The target, the carrier domain of linear gramicidin synthase subunit B from Brevibacillus parabrevis: EPQSDVERKLAEIWQEVLGVETIGVHDNFFELGGDSILTIQIVSRANQAGLQLTPKHLFDAQTLAELAASAVVLE

The starting binder, a nanobody: QVQLVESGGGLVQAGGSLRLSCAASGFTVSKSDIYWYRQAPGKEREWVAAILPKGDRKEYADSVKGRFTISRDNAKNTVYLQMNSLKPEDTAVYYCYVFRRDEYWGQGTQVTVSA

This is the structural model for those sequences.
Amino acid sequence: EPQSDVERKLAEIWQEVLGVETIGVHDNFFELGGDSILTIQIVSRANQAGLQLTPKHLFDAQTLAELAASAVVLE
Amino acid sequence: QVQLVESGGGLVQAGGSLRLSCAASGFTVSKSDIYWYRQAPGKEREWVAAILPKGDRKEYADSVKGRFTISRDNAKNTVYLQMNSLKPEDTAVYYCYVFRRDEYWGQGTQVTVSA
């Protein structure tokens, strides 16, 4: 279960981009079917939600929780 | 081996235009996702635009949609960022970026937009 605002925003983005109904904080983007084409959509939607991510952040994160910890809140 | 070199920055009045270039070596731009980021003074680096290798899919930050266009010239192995209707808020160092097993950033090119 997402525990922070950043985790909740990222979970929603993953659900939309990956087309999955449920995202847990321990899920891995690539194990859920993510790929390089979907990575640009993640970066774009995260930016719309006020979050800065690079492809490296997404590649390095084993889980949604790890990605949320590395994301930079814009402002 | 992988290198990205930005050019084309400069000083321009608001409402003006600039085209940035990102010359790549060590990989083929037509087969890589290429991103543009920018960093304004005192701010975190933020995403601006990206271009995918196939289908020429392009994505833009909301703050630049309709004003900026990303493109590539495969023969020159170069990615461009056409920036129109520039605003003082666009003042930043602009970086191109690729992720290939590790991340690579260019040195950056300064864009300054005067009121």

The site on the target includes a helical stretch from S36 to Q48, a loop from Q52 to T54, helical residues P55, K56 and F59, and the tail from V72 to L74. Residues are numbered sequentially along each chain, not by an antibody scheme, and every swap is in the binder. All structures and outcomes here are computed, not measured.

## Leucine at 35

Binder Y35, in CDR1, lies against target I40, V43 and P55. What does Y35L do? The variant scores far below the starting design, and no reliable binding pose emerges. Leucine suits a nonpolar patch chemically, but may lack the reach and flat face to span this one.

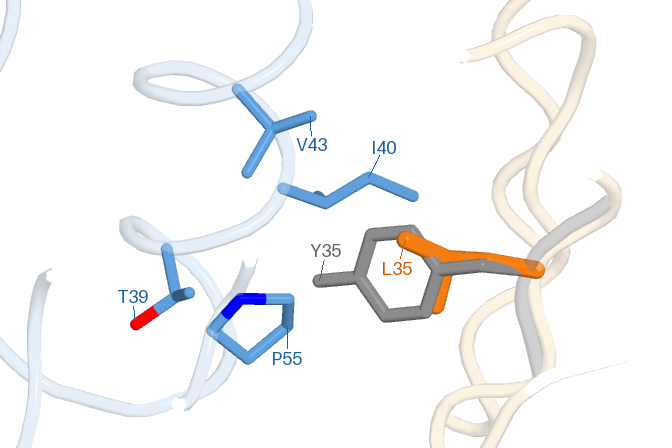
Y35L overlaid on the earlier pose near target I40, V43 and P55, with the old side chain gray, the new one orange and target residues blue. Here and below, any dashes link polar atoms that lie close in one sampled model; the text counts only contacts that most of the models share.

## Aspartate at 103

Binder E103, in CDR3, rests against target K56. How does E103D, which keeps the charge, fare? It ranks far lower than the starting design, and its placement is uncertain. Aspartate is one carbon shorter, so length may matter here as well as charge.

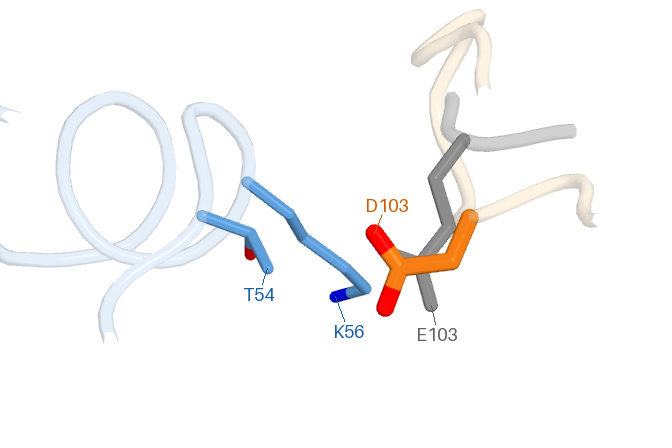
E103D beside target T54 and K56.

## Isoleucine at 35

What if Y35I puts a branched side chain against target I40, V43 and P55 in place of the ring? The calculation strongly disfavors it and settles on no clear pose. Like leucine, isoleucine probably covers too little of the patch.

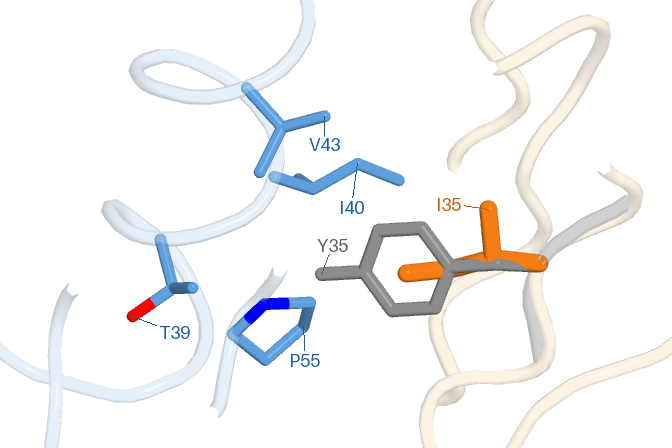
Y35I overlaid on the earlier pose near target I40, V43 and P55.

## Positions 33 and 35

Binder D33, in CDR1, grazes target S36, while Y35 covers the nonpolar patch. What happens when D33Y adds a ring and Y35V removes one? The pair scores far below the starting design, with no dependable pose. Losing Y35 could explain this alone, so we learn little about D33Y.

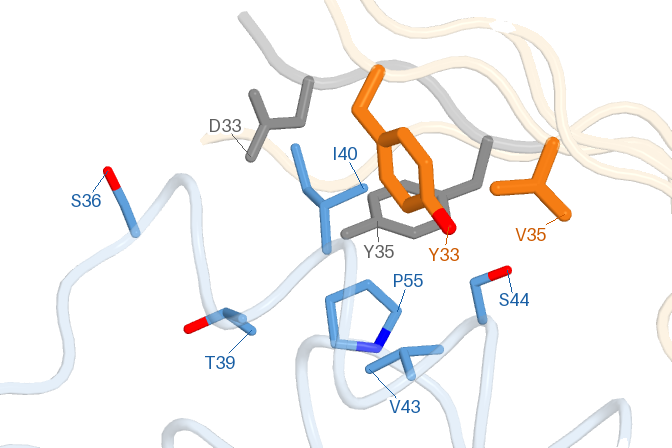
D33Y and Y35V near target S36, I40, V43 and P55.

## Positions 35 and 103

Y35L returns to the contact with target I40, V43 and P55, now with E103Q, which removes a charge beside target K56. How do they do together? The variant ranks far lower, and its pose is unresolved. Y35L does that by itself, so the effect of glutamine stays unknown.

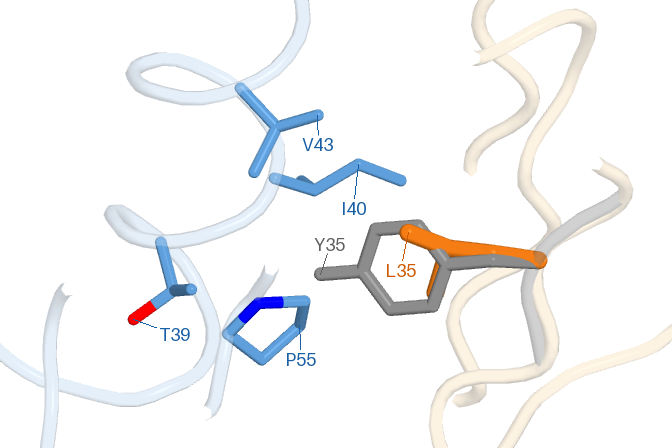
Y35L overlaid on the earlier pose near target T39, I40, V43 and P55.

## Positions 57 and 99

Binder R57, in CDR2, lies against target Q41, and F99, in CDR3, against target P55, K56 and F59. What follows from R57Y with F99L? The pair is predicted to stabilize the complex, and becomes the best design so far.

Y57 spreads over target I37 and I40 and hydrogen bonds to Q41, while L99 keeps the contacts of phenylalanine. Elsewhere, binder D33 gains a hydrogen bond to target S36 and binder E46 meets target L74, though binder W47 loses its backbone bond to target Q52. A ring covering exposed isoleucines is a plausible gain, but neither swap is tested alone.

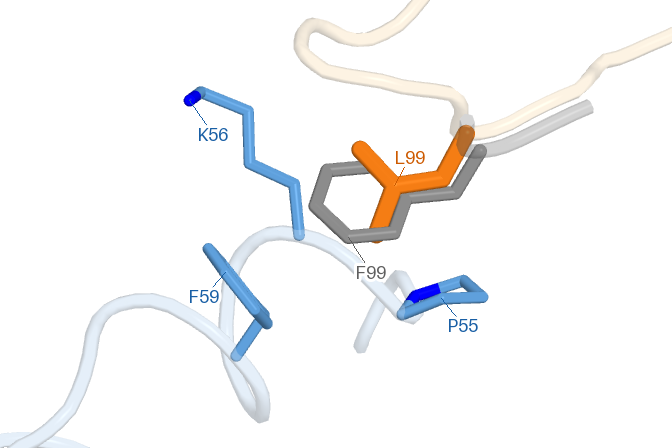
F99L beside target P55, K56 and F59.

## Leucine at 53

Binder P53, in CDR2, makes no lasting contact with the target. Does P53L matter? It scores about level with the best design so far and is not kept. The leucine also stays clear of the target, which probably explains why little changes.

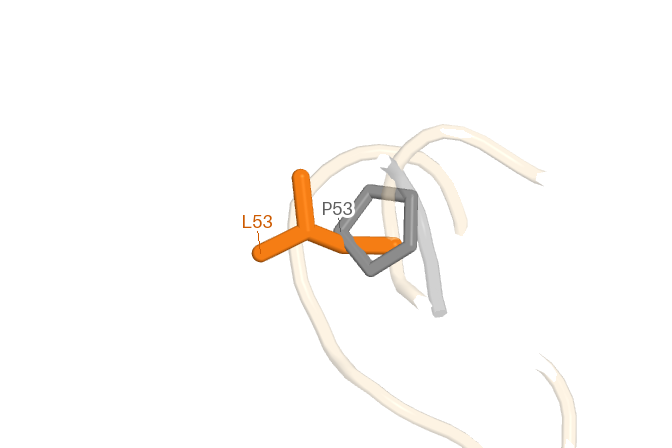
P53L, with no target residue close enough to be drawn.

## Aspartate at 35

How does Y35D fare where the tyrosine meets target I40, V43 and P55? It is predicted to destabilize the complex greatly, leaving no trustworthy pose. Aspartate both removes the ring and puts a charge against nonpolar side chains, a likely double cost.

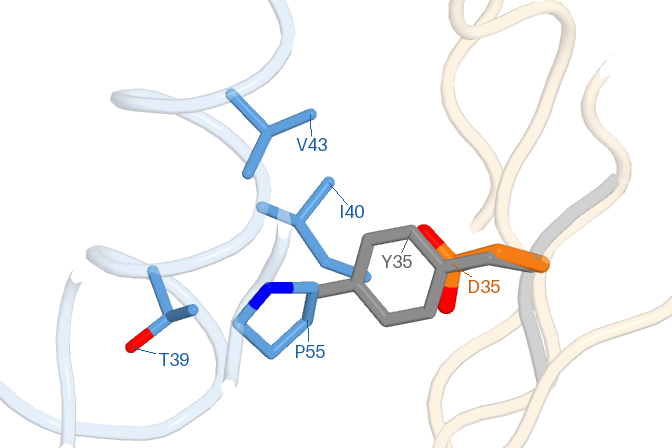
Y35D overlaid on the earlier pose near target I40, V43 and P55.

## Threonine at 52

Binder L52, in CDR2, presses against target S36, I37 and I40. What does the smaller, more polar side chain of L52T bring? This variant ranks higher and takes over as the best design so far.

T52 only brushes those residues, but its binder neighbors make closer contact, D33 with target S36 and Y57 with target Q41. Binder D62 loses a hydrogen bond to target Q48. Perhaps less bulk lets the surrounding loops settle against the helix.

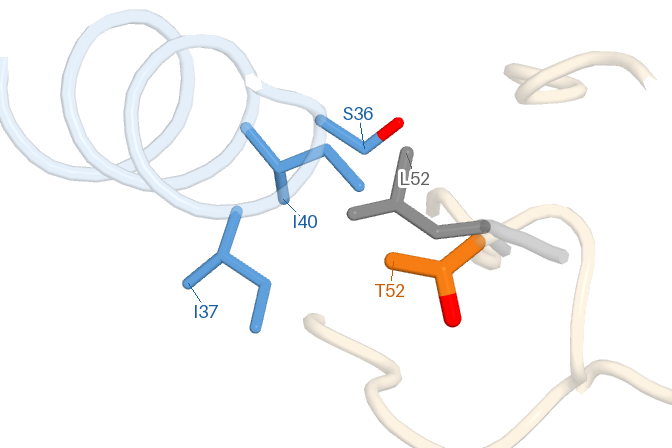
L52T beside target S36, I37 and I40.

## Positions 57 and 103

Binder Y57 covers target I37, I40 and Q41, hydrogen bonding to the last, and binder E103 rests on target K56. What do Y57R and E103D do together? They score far below the best design so far.

R57 keeps only its contact with target Q41, and binder D33 leaves target S36. D103 still reaches target K56, so the contacts do not explain its earlier cost. Either swap may contribute here.

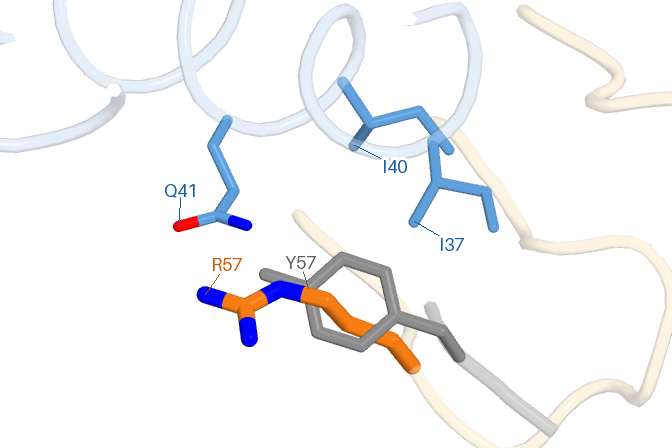
Y57R beside target I37, I40 and Q41.

## Positions 33, 50 and 99

Binder D33 hydrogen bonds to target S36, A50 in CDR2 sits against target I40, and L99 meets target P55, K56 and F59. How is the combination of D33S, A50F and L99E received? It is heavily disfavored by the calculation, with no convincing pose. Phenylalanine may crowd target I40, and glutamate may suit the proline and aromatic ring poorly, but the swaps cannot be separated.

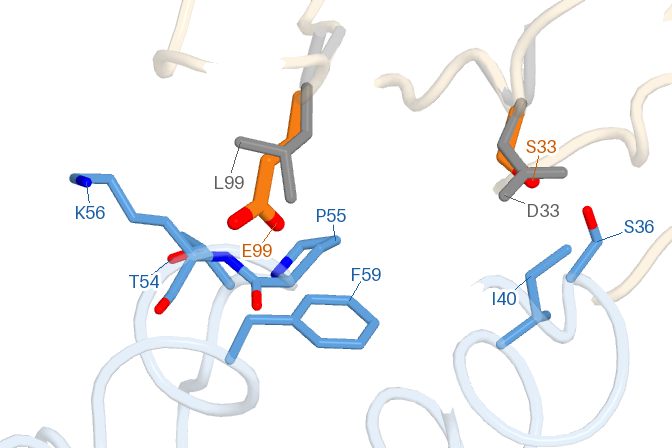
L99E and D33S overlaid on the earlier pose near target S36, P55, K56 and F59.

## Positions 35 and 59

Y35F keeps the ring that faces target I40, V43 and P55 but drops its hydroxyl, and E59T shortens a CDR2 residue touching target I40. Where does this variant land? It ranks far lower than the best design so far.

F35 retains the tyrosine's contacts, T59 only skims target I40 and S44, and binder Y57 loses its hydrogen bond to target Q41. The ring seems enough to preserve a pose, but the cost could come from the missing hydroxyl, the shorter residue 59, or both.

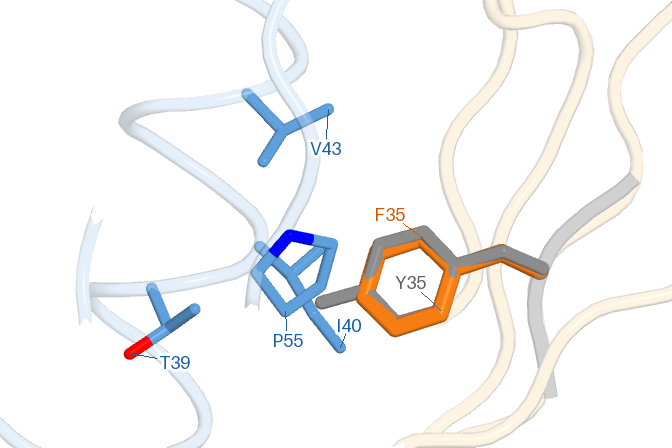
Y35F beside target I40, V43 and P55.

## Positions 53, 57 and 97

Binder P53 now grazes target S36, and Y57 covers target I37, I40 and Q41. Binder Y97, in CDR3, lies on target T54 and P55 and hydrogen bonds to the backbone of K56. What comes of P53S, Y57N and Y97V? The variant scores far lower and cannot be placed reliably. Removing rings from separate parts of the interface probably sacrifices too much surface.

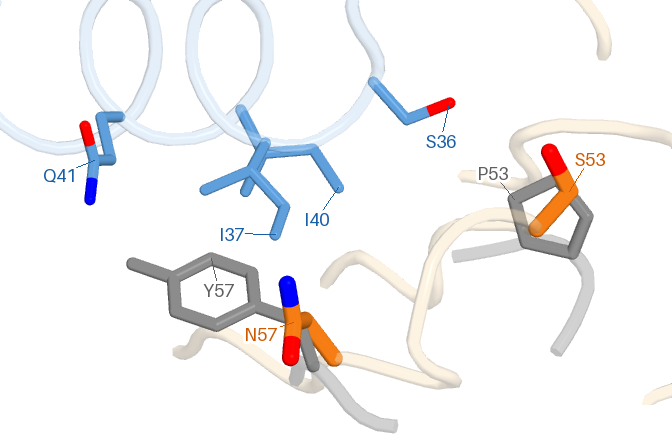
Y57N and P53S overlaid on the earlier pose near target S36, I37, I40 and Q41.

## Positions 59 and 97

Binder E59 touches target I40, and Y97 meets target T54, P55 and the K56 backbone. What about E59L with Y97R? The calculation strongly disfavors the pair, and the pose is left uncertain. Arginine replaces a ring with a positive charge near the target's lysine, a plausible problem, though E59L may share the cost.

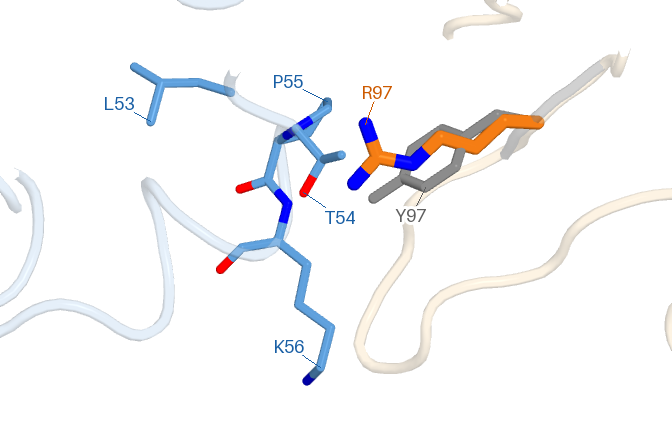
Y97R overlaid on the earlier pose near target T54, P55 and K56.

## Positions 97 and 99

Binder Y97 and L99 together cover target T54, P55, K56 and F59. How do Y97W and L99D, a larger ring and an acid, compare? They rank lower than the best design so far.

W97 stays on target T54 and P55 but lacks the backbone hydrogen bond. D99 only brushes target K56, and binder D102 loses its salt bridge to that lysine. The added acid apparently does not make up for these losses.

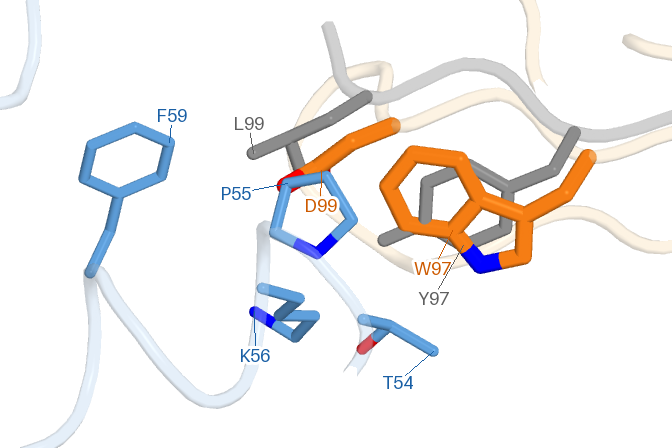
Y97W and L99D beside target T54, P55, K56 and F59.

## Positions 57 and 100

Y57R again replaces the ring on target I37, I40 and Q41, now alongside R100V at a CDR3 position with no regular target contact. What is the result? The pair is predicted to destabilize the complex substantially.

R57 hardly reaches target Q41, V100 stays off the target, and binder E46 loses target L74. Uncovering the target's isoleucines is the likelier cause, although R100V could alter the loop's shape.

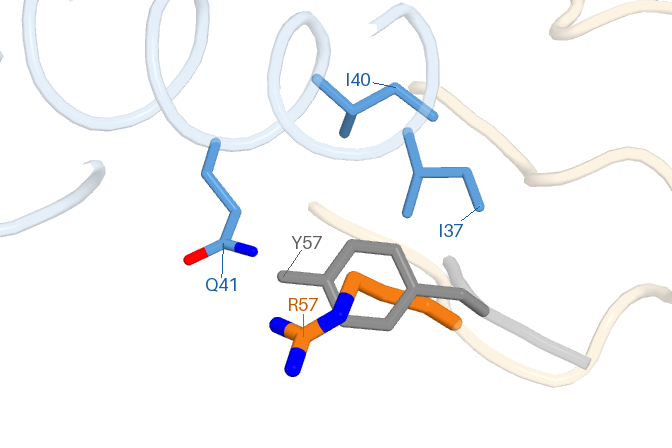
Y57R near target I37, I40 and Q41.

## Positions 33, 57 and 97

Binder D33 hydrogen bonds to target S36, Y57 to target Q41 and Y97 to the target K56 backbone. What happens with D33G, Y57L and Y97F? The variant scores far below the best design so far, without a credible pose. None of the new side chains can form those bonds, and glycine may also loosen CDR1, but no single swap can be blamed.

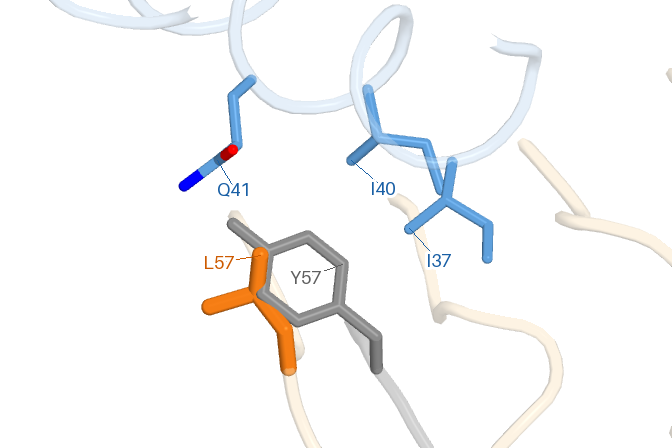
Y57L near target I37, I40 and Q41.

## Positions 34, 51 and 53

Binder I34, in CDR1, stays off the target, while I51 and P53, in CDR2, lightly touch target I40 and S36 respectively. What do I34M, I51L and P53L achieve? The variant is favored by the calculation, and all three swaps are kept.

The new residues touch the target as little as the old ones. Binder T52 moves closer to target I37, and binder Y57 loses its hydrogen bond to target Q41. The contacts do not explain the gain, which may come from subtle loop reshaping. P53L alone was neutral in an earlier design, and its share here is unknown.

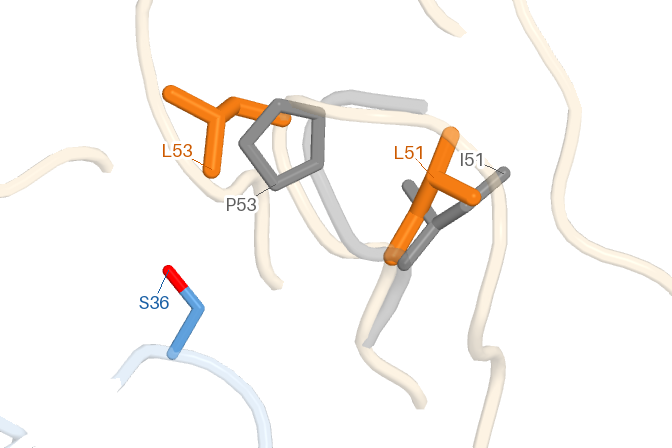
I51L and P53L near target S36.

## The design and its target

The best design overall carries I34M, I51L, L52T, P53L, R57Y and F99L. It ranks far higher than the start, with a confidently predicted interface: QVQLVESGGGLVQAGGSLRLSCAASGFTVSKSDMYWYRQAPGKEREWVAALTLKGDYKEYADSVKGRFTISRDNAKNTVYLQMNSLKPEDTAVYYCYVLRRDEYWGQGTQVTVSA

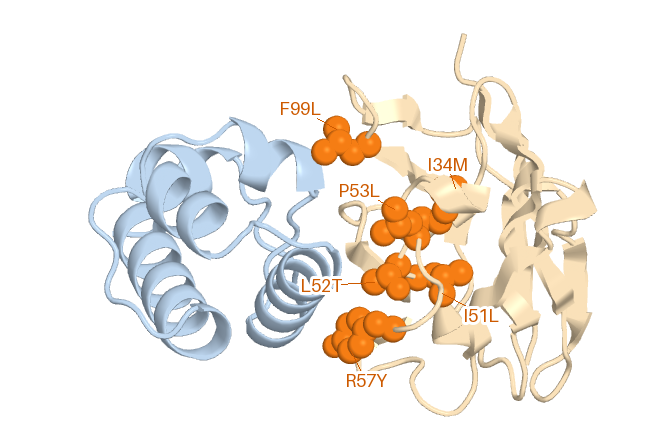
The whole final complex, with the target pale blue, the binder pale orange and side chains that differ from the start as orange spheres.

What does this target want? The predictions favor aromatic cover for its nonpolar surface. The clearest case is binder Y35 on target I40, V43 and P55, where aliphatic or acidic replacements all lose the pose. Binder Y57 on target I37 and I40 also appears valuable, probably more for its ring than for its hydrogen bond, which the final design lacks. Nearby, the calculation prefers threonine to leucine at binder position 52, and the final design keeps a small A50 and a hydrogen bond from D33 to target S36.

Around target K56, the favored arrangement has binder Y97 bonding to the backbone, a nonpolar residue at 99, a salt bridge from D102 and the full length of E103. The evidence for 97 and 99 comes only from combined swaps. Binder framework residues Y37, E44, R45, E46, W47, D62 and W105 complete the modelled interface but are never varied.

The predictions argue against shrinking the interface tyrosines, putting charges against nonpolar patches, and assuming that a swap as mild as glutamate to aspartate comes free.